Antibody Fv variants against kinesin light chain

The target is kinesin light chain from Amphimedon queenslandica: MYERLLGVDHCSSISAYYCCGAERNVVALRLLYRVRYLIMLTHGEDHPEMSNVDFYIGLLLSNAGHYEESQAYLESALRLQNKFHGSQSITVATIHHLLANSLTHIGAFAEAKQNKRKAYNIYRTKFGPDHARTVQSYKKREVYH

The starting Fv, with its heavy and light chains each numbered sequentially: VH: QVQLQESGPGLVKPSETLSLTCTVSGFSIGDLIWHWVRQAPGKGLEWLGVIIQKEFTDYNTPFTSRLTISVDTSKNQFSLKLSSVTAADTAVYYCARAEALSIDHWGQGTLVTVSS VL: EIVLTQSPDFQSVTPKEKVTITCRASQSVYHFLHWYQQKPDQSPKLLIKHASTLESGIPSRFSGSGSGTDFTLTINSLEAEDAATYYCQQVFDLPYTFGQGTKLEIK

Structure prediction before any mutation:
């Protein structure tokens, strides 16, 4: 009855990050969750700045190995980027690349491949076929072979 | 319209504590994002730290042992305390607000000189 | 910590010309880079957020581009009022850092 209102579970995700110590990623995630909450209060979920916040949260969660949570934030960032900032930006390509990484770790290989192709197509258009980011984006070696 | 005004002593002796206050008008300070930034004479901008939701703070690495940022919601103010100052801490100090990750409002700045 | 290196440190420019200022990060900051303008004896002013998004009220002659480590601020037709020092700032990794600044003067 009191758990959600008294804050025991209210800060559960934040408390987990504090328990990991003073790691810069944990501090950055705390900052980003608070910024996200303020945007929700003042503007709602469909706001241009939310795309940048959700991208950053997704990136940090992926770096920490929280791939399913990362996917959720990256999908939100992708939707908002497409809505407010255009669908062919380097940021969109980067989101697709990060989604492919998370999906691979989850075992969703077909979806991972689709995201790698989308990232490749944007990088190739922006940088040409020989650029390091373009070459890296189509690398097909599977992690679990 | 949001306005930020720094206040505090313009002269501080070495080894003492530099104490500044930022008074916010035109907006409630409560659930917003507040920064301190400084600029040594003739030099560039240096980020000092941030406070979010009155309690979450993070400080630039050289200042982690010397810097405290706090909020007083009843006075609509946030403050900076920098202990054990030296001549290297002489700078114009700016308080600032961020919408999210970008600083969109700056105070006018106040020069603090550290000298015997 | 992430070091931002701007180029040039100083430039004397003629009105109506195109001006380009660069900012290079010591590691990828993705698109988490902002540009500020500081006129003499004034506080900084936000120009460009997240590499390329123009802040409300900023003239369209200002534009930003780049991602990762290499960023560019462009003033397409310089006006006399653009004489200022320009700073890049990264907000990707704590501590947040600024570039050393680029001073533009009108010739």
């Amino acid at each position: 009855m009191y758990e959600r209102l008294l804050g025991v579970d209210h800060c559960s995700s934040i408390s987990a990050y504090y328990c990991c110590g003073a790691e810069r990623n944990v501090v950055a995630l705390r900052l980003l969750y608070r910024v996200r909450y303020l945007i929700m209060l003042t503007h709602g979920e469909d706001h241009p700045e939310m795309s940048n916040v959700d991208f950053y949260i997704g990136l940090l969660l992926s770096n920490a190995g929280h791939y399913e949570e990362s996917q959720a934030y990256l999908e939100s960032a992708l939707r908002l980027q497409n809505k407010f900032h255009g669908s062919q930006s380097i940021t969109v390509a980067t989101i697709h690349h990060l989604l492919a990484n998370s999906l691979t770790h989850i075992g969703a290989f077909a979806e991972a491949k689709q995201n790698k192709r989308k990232a490749y197509n944007i990088y190739r258009t922006k940088f040409g076929p020989d650029h390091a980011r373009t070459v890296q984006s189509y690398k097909k070696r599977e992690v679990y072979h | 319209q949001v306005q930020l005004q720094e206040s505090g002593p313009g002269l501080v002796k070495p080894s003492e504590t530099l104490s500044l206050t930022c008074t916010v008008s035109g907006f409630s300070i409560g659930d917003l994002i507040w920064h301190w930034v400084r600029q040594a004479p003739g030099k560039g901008l240096e980020w000092l730290g941030v406070i979010i939701q009155k309690e979450f703070t993070d400080y630039n690495t050289p200042f982690t042992s010397r810097l405290t940022i706090s909020v007083d919601t009843s006075k609509n103010q946030f403050s900076l305390k920098l202990s054990s100052v030296t001549a290297a801490d002489t700078a114009v100090y700016y308080c600032a607000r961020a919408e999210a990750l970008s600083i969109d409002h700056w105070g006018q700045g106040t020069l603090v000189t550290v000298s015997s | 910590e992430i070091v931002l290196t701007q180029s040039p440190d100083f430039q004397s420019v003629t009105p109506k010309e195109k001006v380009t200022i660069t900012c290079r990060a010591s590691q990828s900051v993705y698109h988490f880079l902002h540009w500020y303008q500081q006129k003499p004896d004034q506080s900084p002013k936000l120009l460009i957020k997240h590499a390329s998004t123009l802040e409300s009220g900023i003239p369209s002659r200002f534009s930003g581009s780049g991602s990762g480590t290499d960023f560019t601020l462009t003033i397409n037709s310089l006006e006399a009022e653009d004489a200022a020092t320009y700073y890049c700032q990264q907000v990707f990794d704590l501590p947040y850092t600024f570039g050393q600044g680029t001073k533009l003067e009108i010739k």

All structures and binding outcomes here are computed predictions, and no experiment backs them.

Trial 1. Light F32, in CDR-L1, rests against target N52, F55 and Y56. What does light F32H do to binding?

Prediction: It is expected to weaken binding sharply, so the starting design remains the current lead. The variant has no reliable modelled pose. Histidine is smaller and more polar than phenylalanine, and probably suits this aromatic patch poorly.

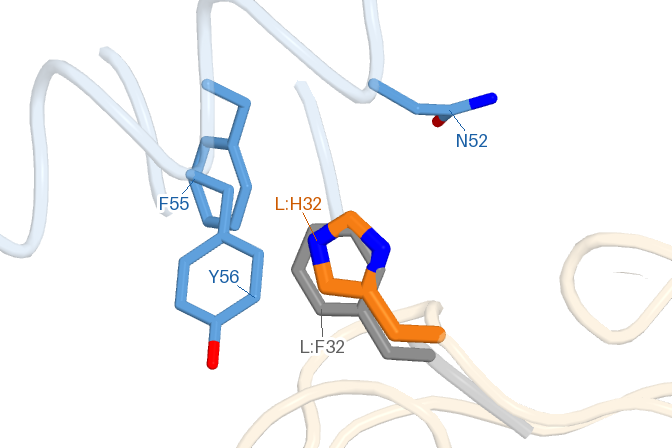
Light F32H is overlaid on the earlier pose beside target N52, F55 and Y56, with the old side chain gray, the new one orange and target residues blue. Only one of the repeated predictions is pictured each time, with dashes for its possible hydrogen bonds; the discussion ignores those that don't recur across predictions.

Trial 2. Heavy E55, in CDR-H2, forms a salt bridge with target R34, while light L94, in CDR-L3, contacts target V27 and A28. True or false: a variant with heavy E55G and light L94D would outperform the current lead.

Prediction: False, it would fall far behind, and it cannot be placed on the target with confidence. Losing the salt bridge or putting a charge against nonpolar residues could each be responsible.

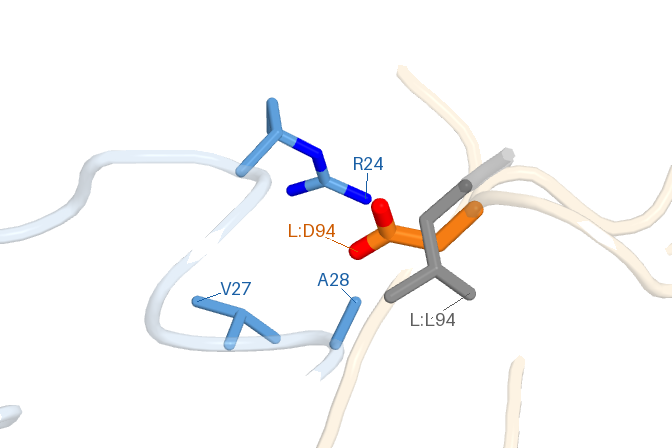
Light L94D is overlaid on the earlier pose beside target R24, V27 and A28.

Trial 3. Light Y30, in CDR-L1, lies against target F55, L59 and T94. Can light Y30Q be regarded as beneficial for engaging the target?

Prediction: No, it is highly detrimental, and no dependable pose emerges. A flexible, polar glutamine probably cannot cover this largely hydrophobic surface as the ring does.

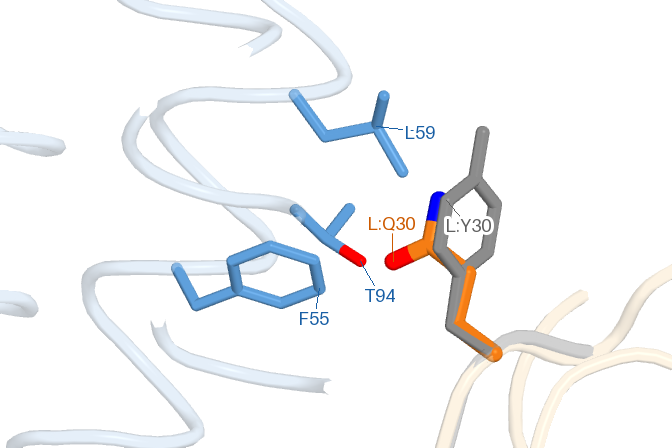
Light Y30Q is overlaid on the earlier pose beside target F55, L59 and T94.

Trial 4. Light Y30R replaces the same tyrosine over target F55, L59 and T94 with arginine. Does it make this Fv a better binder?

Prediction: No, a far worse one, again with an uncertain pose. Arginine can stack on aromatic rings, but its failure alongside glutamine suggests that a long polar side chain is no substitute for a ring here.

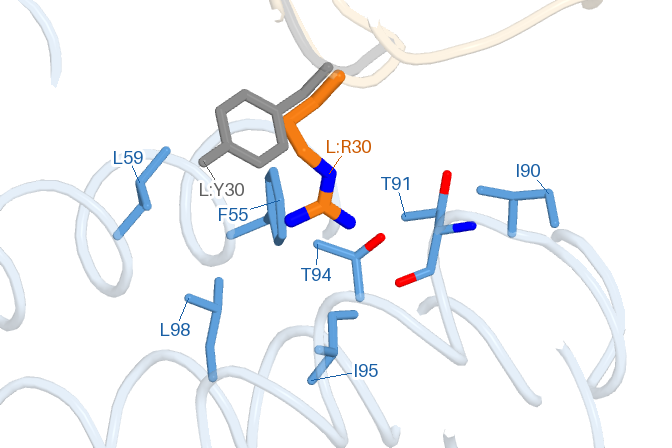
Light Y30R is overlaid on the earlier pose among target residues including F55, L59, T91 and T94.

Trial 5. Heavy L32, in CDR-H1, only grazes target L38. Light H31, in CDR-L1, hydrogen-bonds to target N52 and leans on F55. If heavy L32F and light H31N were made, would binding suffer?

Prediction: No, modelled binding actually improves, and both edits enter the current lead. Light N31 keeps the histidine's contacts and adds a hydrogen bond to target T91, while heavy F32 still hardly reaches target L38. Elsewhere, heavy D31 and E99 settle against target T42 and H43 respectively, and hydrogen bonds from heavy Q53 to target R34 and light H50 to target N52 disappear. An amide bridging two polar partners is a plausible source of the gain, though the two edits are not separated.

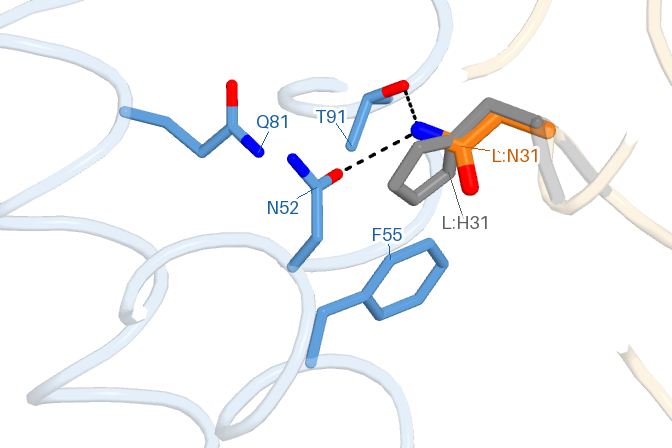
Light H31N is shown with target N52, F55, Q81 and T91.

Trial 6. Light P95, in CDR-L3, makes only a glancing contact with target R24. What does light P95K do to binding?

Prediction: Nothing notable; computed binding holds steady, and the edit is not kept. The lysine finds no lasting partner. Light L94 gains contact with target Y56, but heavy D58 loses target R24 and V27, and light F32 loses target N52. Light position 95 seems to contribute little directly.

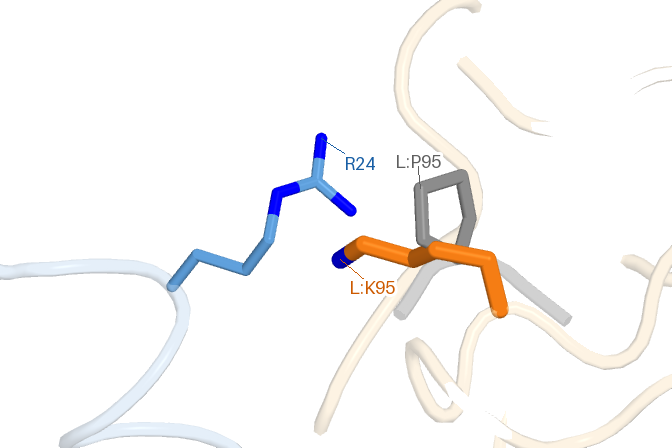
Light P95K is shown with target R24.

Trial 7. Light V91, also in CDR-L3, just brushes target Y56. True or false: the light V91I variant would outperform the current lead.

Prediction: False, the two would roughly tie, so valine stays. Isoleucine is just as marginal a contact for target Y56. Target R24 trades its salt bridge from heavy D58 to light D93, heavy D58 leaves target V27, and heavy E55 loses its bridge to target R34. The tie suggests that those particular charge pairs are not decisive.

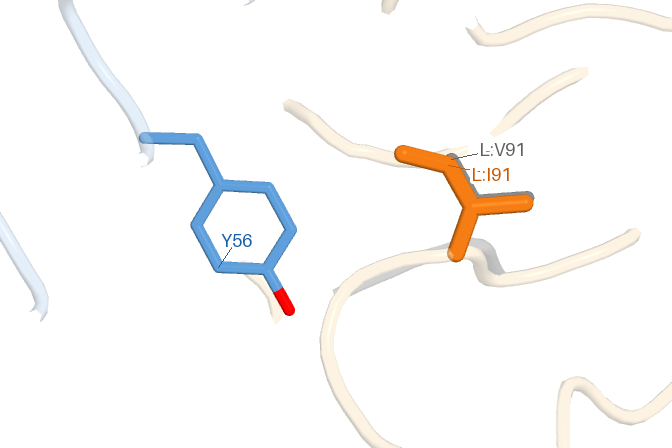
Light V91I is shown with target Y56.

Trial 8. Light N31 hydrogen-bonds to target N52 and T91 and sits against F55. Can light N31M be regarded as beneficial?

Prediction: No, it is detrimental, and asparagine stays. Methionine touches target N52 and F55 but makes neither hydrogen bond. Light H50 regains its bond to target N52, apparently without making up the loss. This points to polar bonding as the value of light N31.

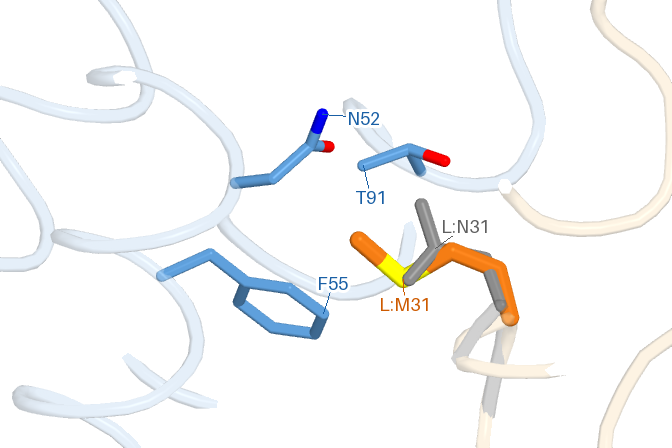
Light N31M is shown with target N52, F55 and T91.

Trial 9. Light H50, in CDR-L2, hydrogen-bonds to target E49 and contacts N52. Does light H50F make this a better binder?

Prediction: No, a worse one, and the edit is dropped. Phenylalanine still meets target N52, but its ring cannot hydrogen-bond to target E49, which may explain the decline. Target R24 again switches from heavy D58 to light D93, and light L94 loses target A28.

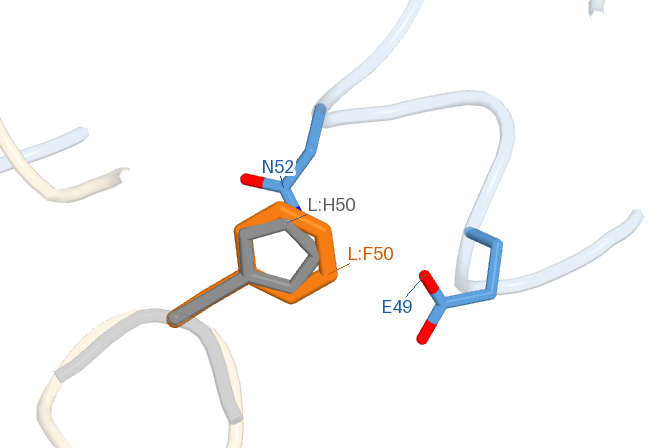
Light H50F is shown with target E49 and N52.

Trial 10. Heavy G30, in CDR-H1, scarcely reaches target L38, and light Y96, in CDR-L3, only skims target L31. If heavy G30S and light Y96W were made, would binding suffer?

Prediction: No, binding is expected to improve, and this variant becomes the current lead. Light W96 now sits against target L31, which light L94 gives up, while heavy S30 remains at the fringe of target L38. The larger ring probably covers the leucine better, although a contribution from the serine cannot be excluded.

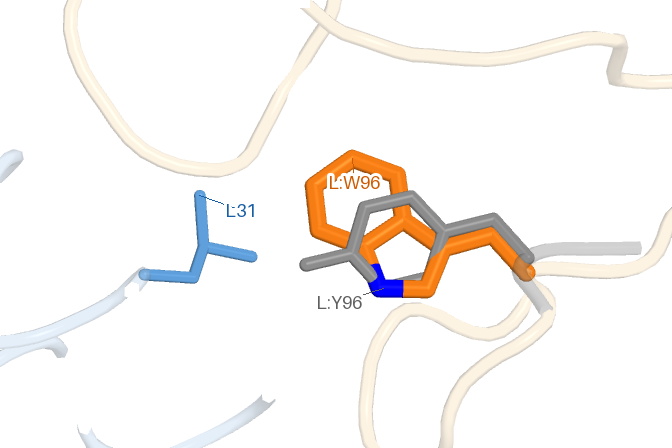
Light Y96W is shown with target L31.

Trial 11. In CDR-H1, heavy D31 rests on target T42 and heavy F32 grazes target L38. What do heavy D31A and heavy F32T together do to binding?

Prediction: Nothing notable; predicted binding is about the same, and the current lead is unchanged. The alanine only brushes target L38 and T42, and the threonine likewise L38. Shedding both a charge and a ring at no clear cost suggests that this stretch of the loop is permissive.

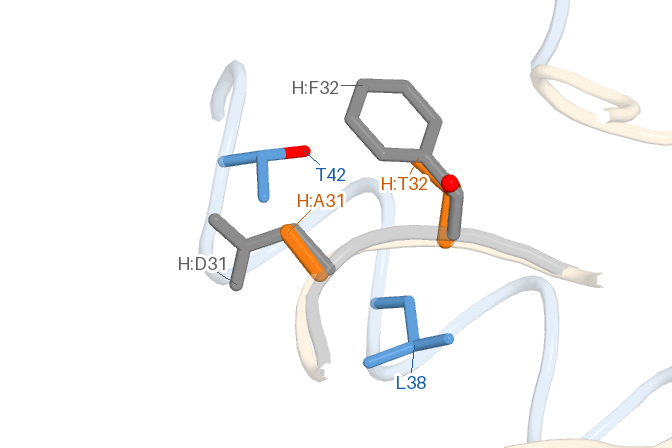
Heavy D31A and heavy F32T are shown with target L38 and T42.

Trial 12. Heavy E99, in CDR-H3, lies against target H43 and hydrogen-bonds to it and to H47. Light F32 covers target N52, F55 and Y56. True or false: a variant with heavy E99D and light F32T would outperform the current lead.

Prediction: False, it would underperform by a wide margin. Heavy D99 loses the hydrogen bonds and hardly reaches target H47 and E49, and light T32 retains only target Y56. Light H50 gains bonds to target N52 and Y56, but heavy F56 and D58 lose target V27, and the latter also its bridge to target R24. Both new side chains look too short for their sites, though their shares of the loss are unknown.

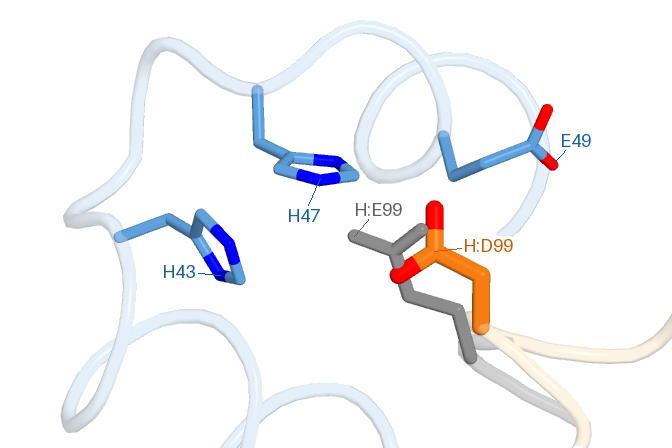
Heavy E99D is shown with target H43, H47 and E49.

Trial 13. Light F32 contacts target N52, F55 and Y56, and in the current lead light H50 simply rests on target N52. Can light F32Y with light H50G be regarded as beneficial?

Prediction: No, the pair is highly detrimental and is not kept. With no trustworthy pose, there are no new contacts to read. The added hydroxyl may fit poorly at the aromatic patch, or glycine may leave a gap and loosen CDR-L2.

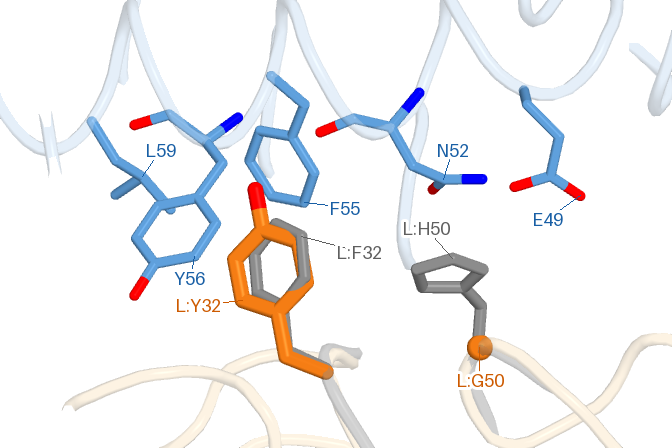
Light F32Y and light H50G are overlaid on the earlier pose beside target E49, N52, F55, Y56 and L59.

Trial 14. Heavy D58, in CDR-H2, forms a salt bridge with target R24 and touches V27. Does heavy D58Y make this a better binder?

Prediction: Yes, it does, and the variant becomes the current lead. Tyrosine gives up the salt bridge and lies against target V27, while light L94 shifts from target V27 and A28 to L31. A ring probably suits the nonpolar valine better than a carboxylate does, and target R24 still has a partner in light D93.

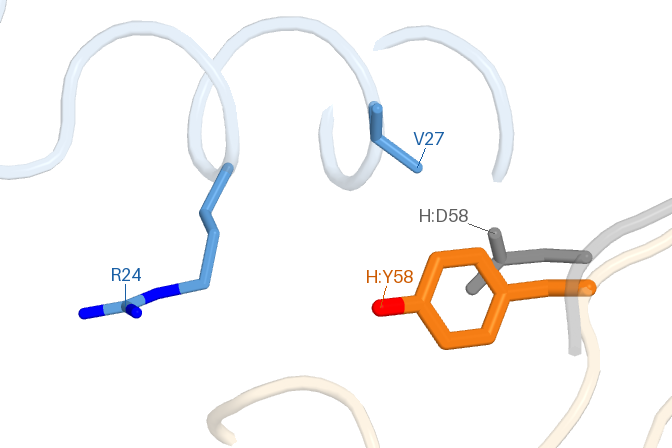
Heavy D58Y is shown with target R24 and V27.

The best design overall carries heavy G30S, L32F and D58Y with light H31N and Y96W. It is predicted to bind far better than the start, with a confidently modelled interface.

Its sequence is: VH: QVQLQESGPGLVKPSETLSLTCTVSGFSISDFIWHWVRQAPGKGLEWLGVIIQKEFTYYNTPFTSRLTISVDTSKNQFSLKLSSVTAADTAVYYCARAEALSIDHWGQGTLVTVSS VL: EIVLTQSPDFQSVTPKEKVTITCRASQSVYNFLHWYQQKPDQSPKLLIKHASTLESGIPSRFSGSGSGTDFTLTINSLEAEDAATYYCQQVFDLPWTFGQGTKLEIK

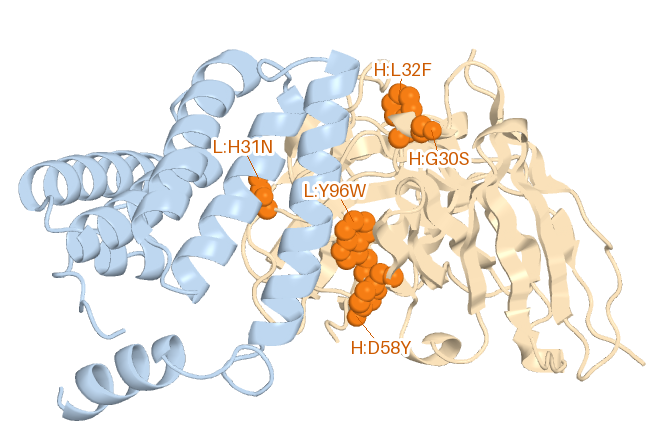
The whole final complex shows the target in pale blue, the binder in pale orange and side chains that differ from the start as orange spheres.

What does this target want from a binder?

The predictions favor aromatic rings over target F55, Y56 and L59, supplied by light Y30, F32 and the unvaried F92. Beside them, they favor hydrogen-bonding side chains: light N31 between target N52 and T91, and light H50 near target E49 and N52. Around target V27 and L31 they favor large rings, namely heavy Y58 and probably light W96. Heavy E99 likely needs its full length to reach target H43 and H47, though that evidence, like the tryptophan's, comes from paired edits.

They argue against flexible polar residues at light 30, histidine at light 32, and nonpolar replacements at light 31 or 50. Paired edits also counsel caution over other changes to light F32, glycine at light 50 or heavy 55, and an acid at light 94. Light 91 and 95 and heavy 31 and 32 appear to tolerate the changes tried.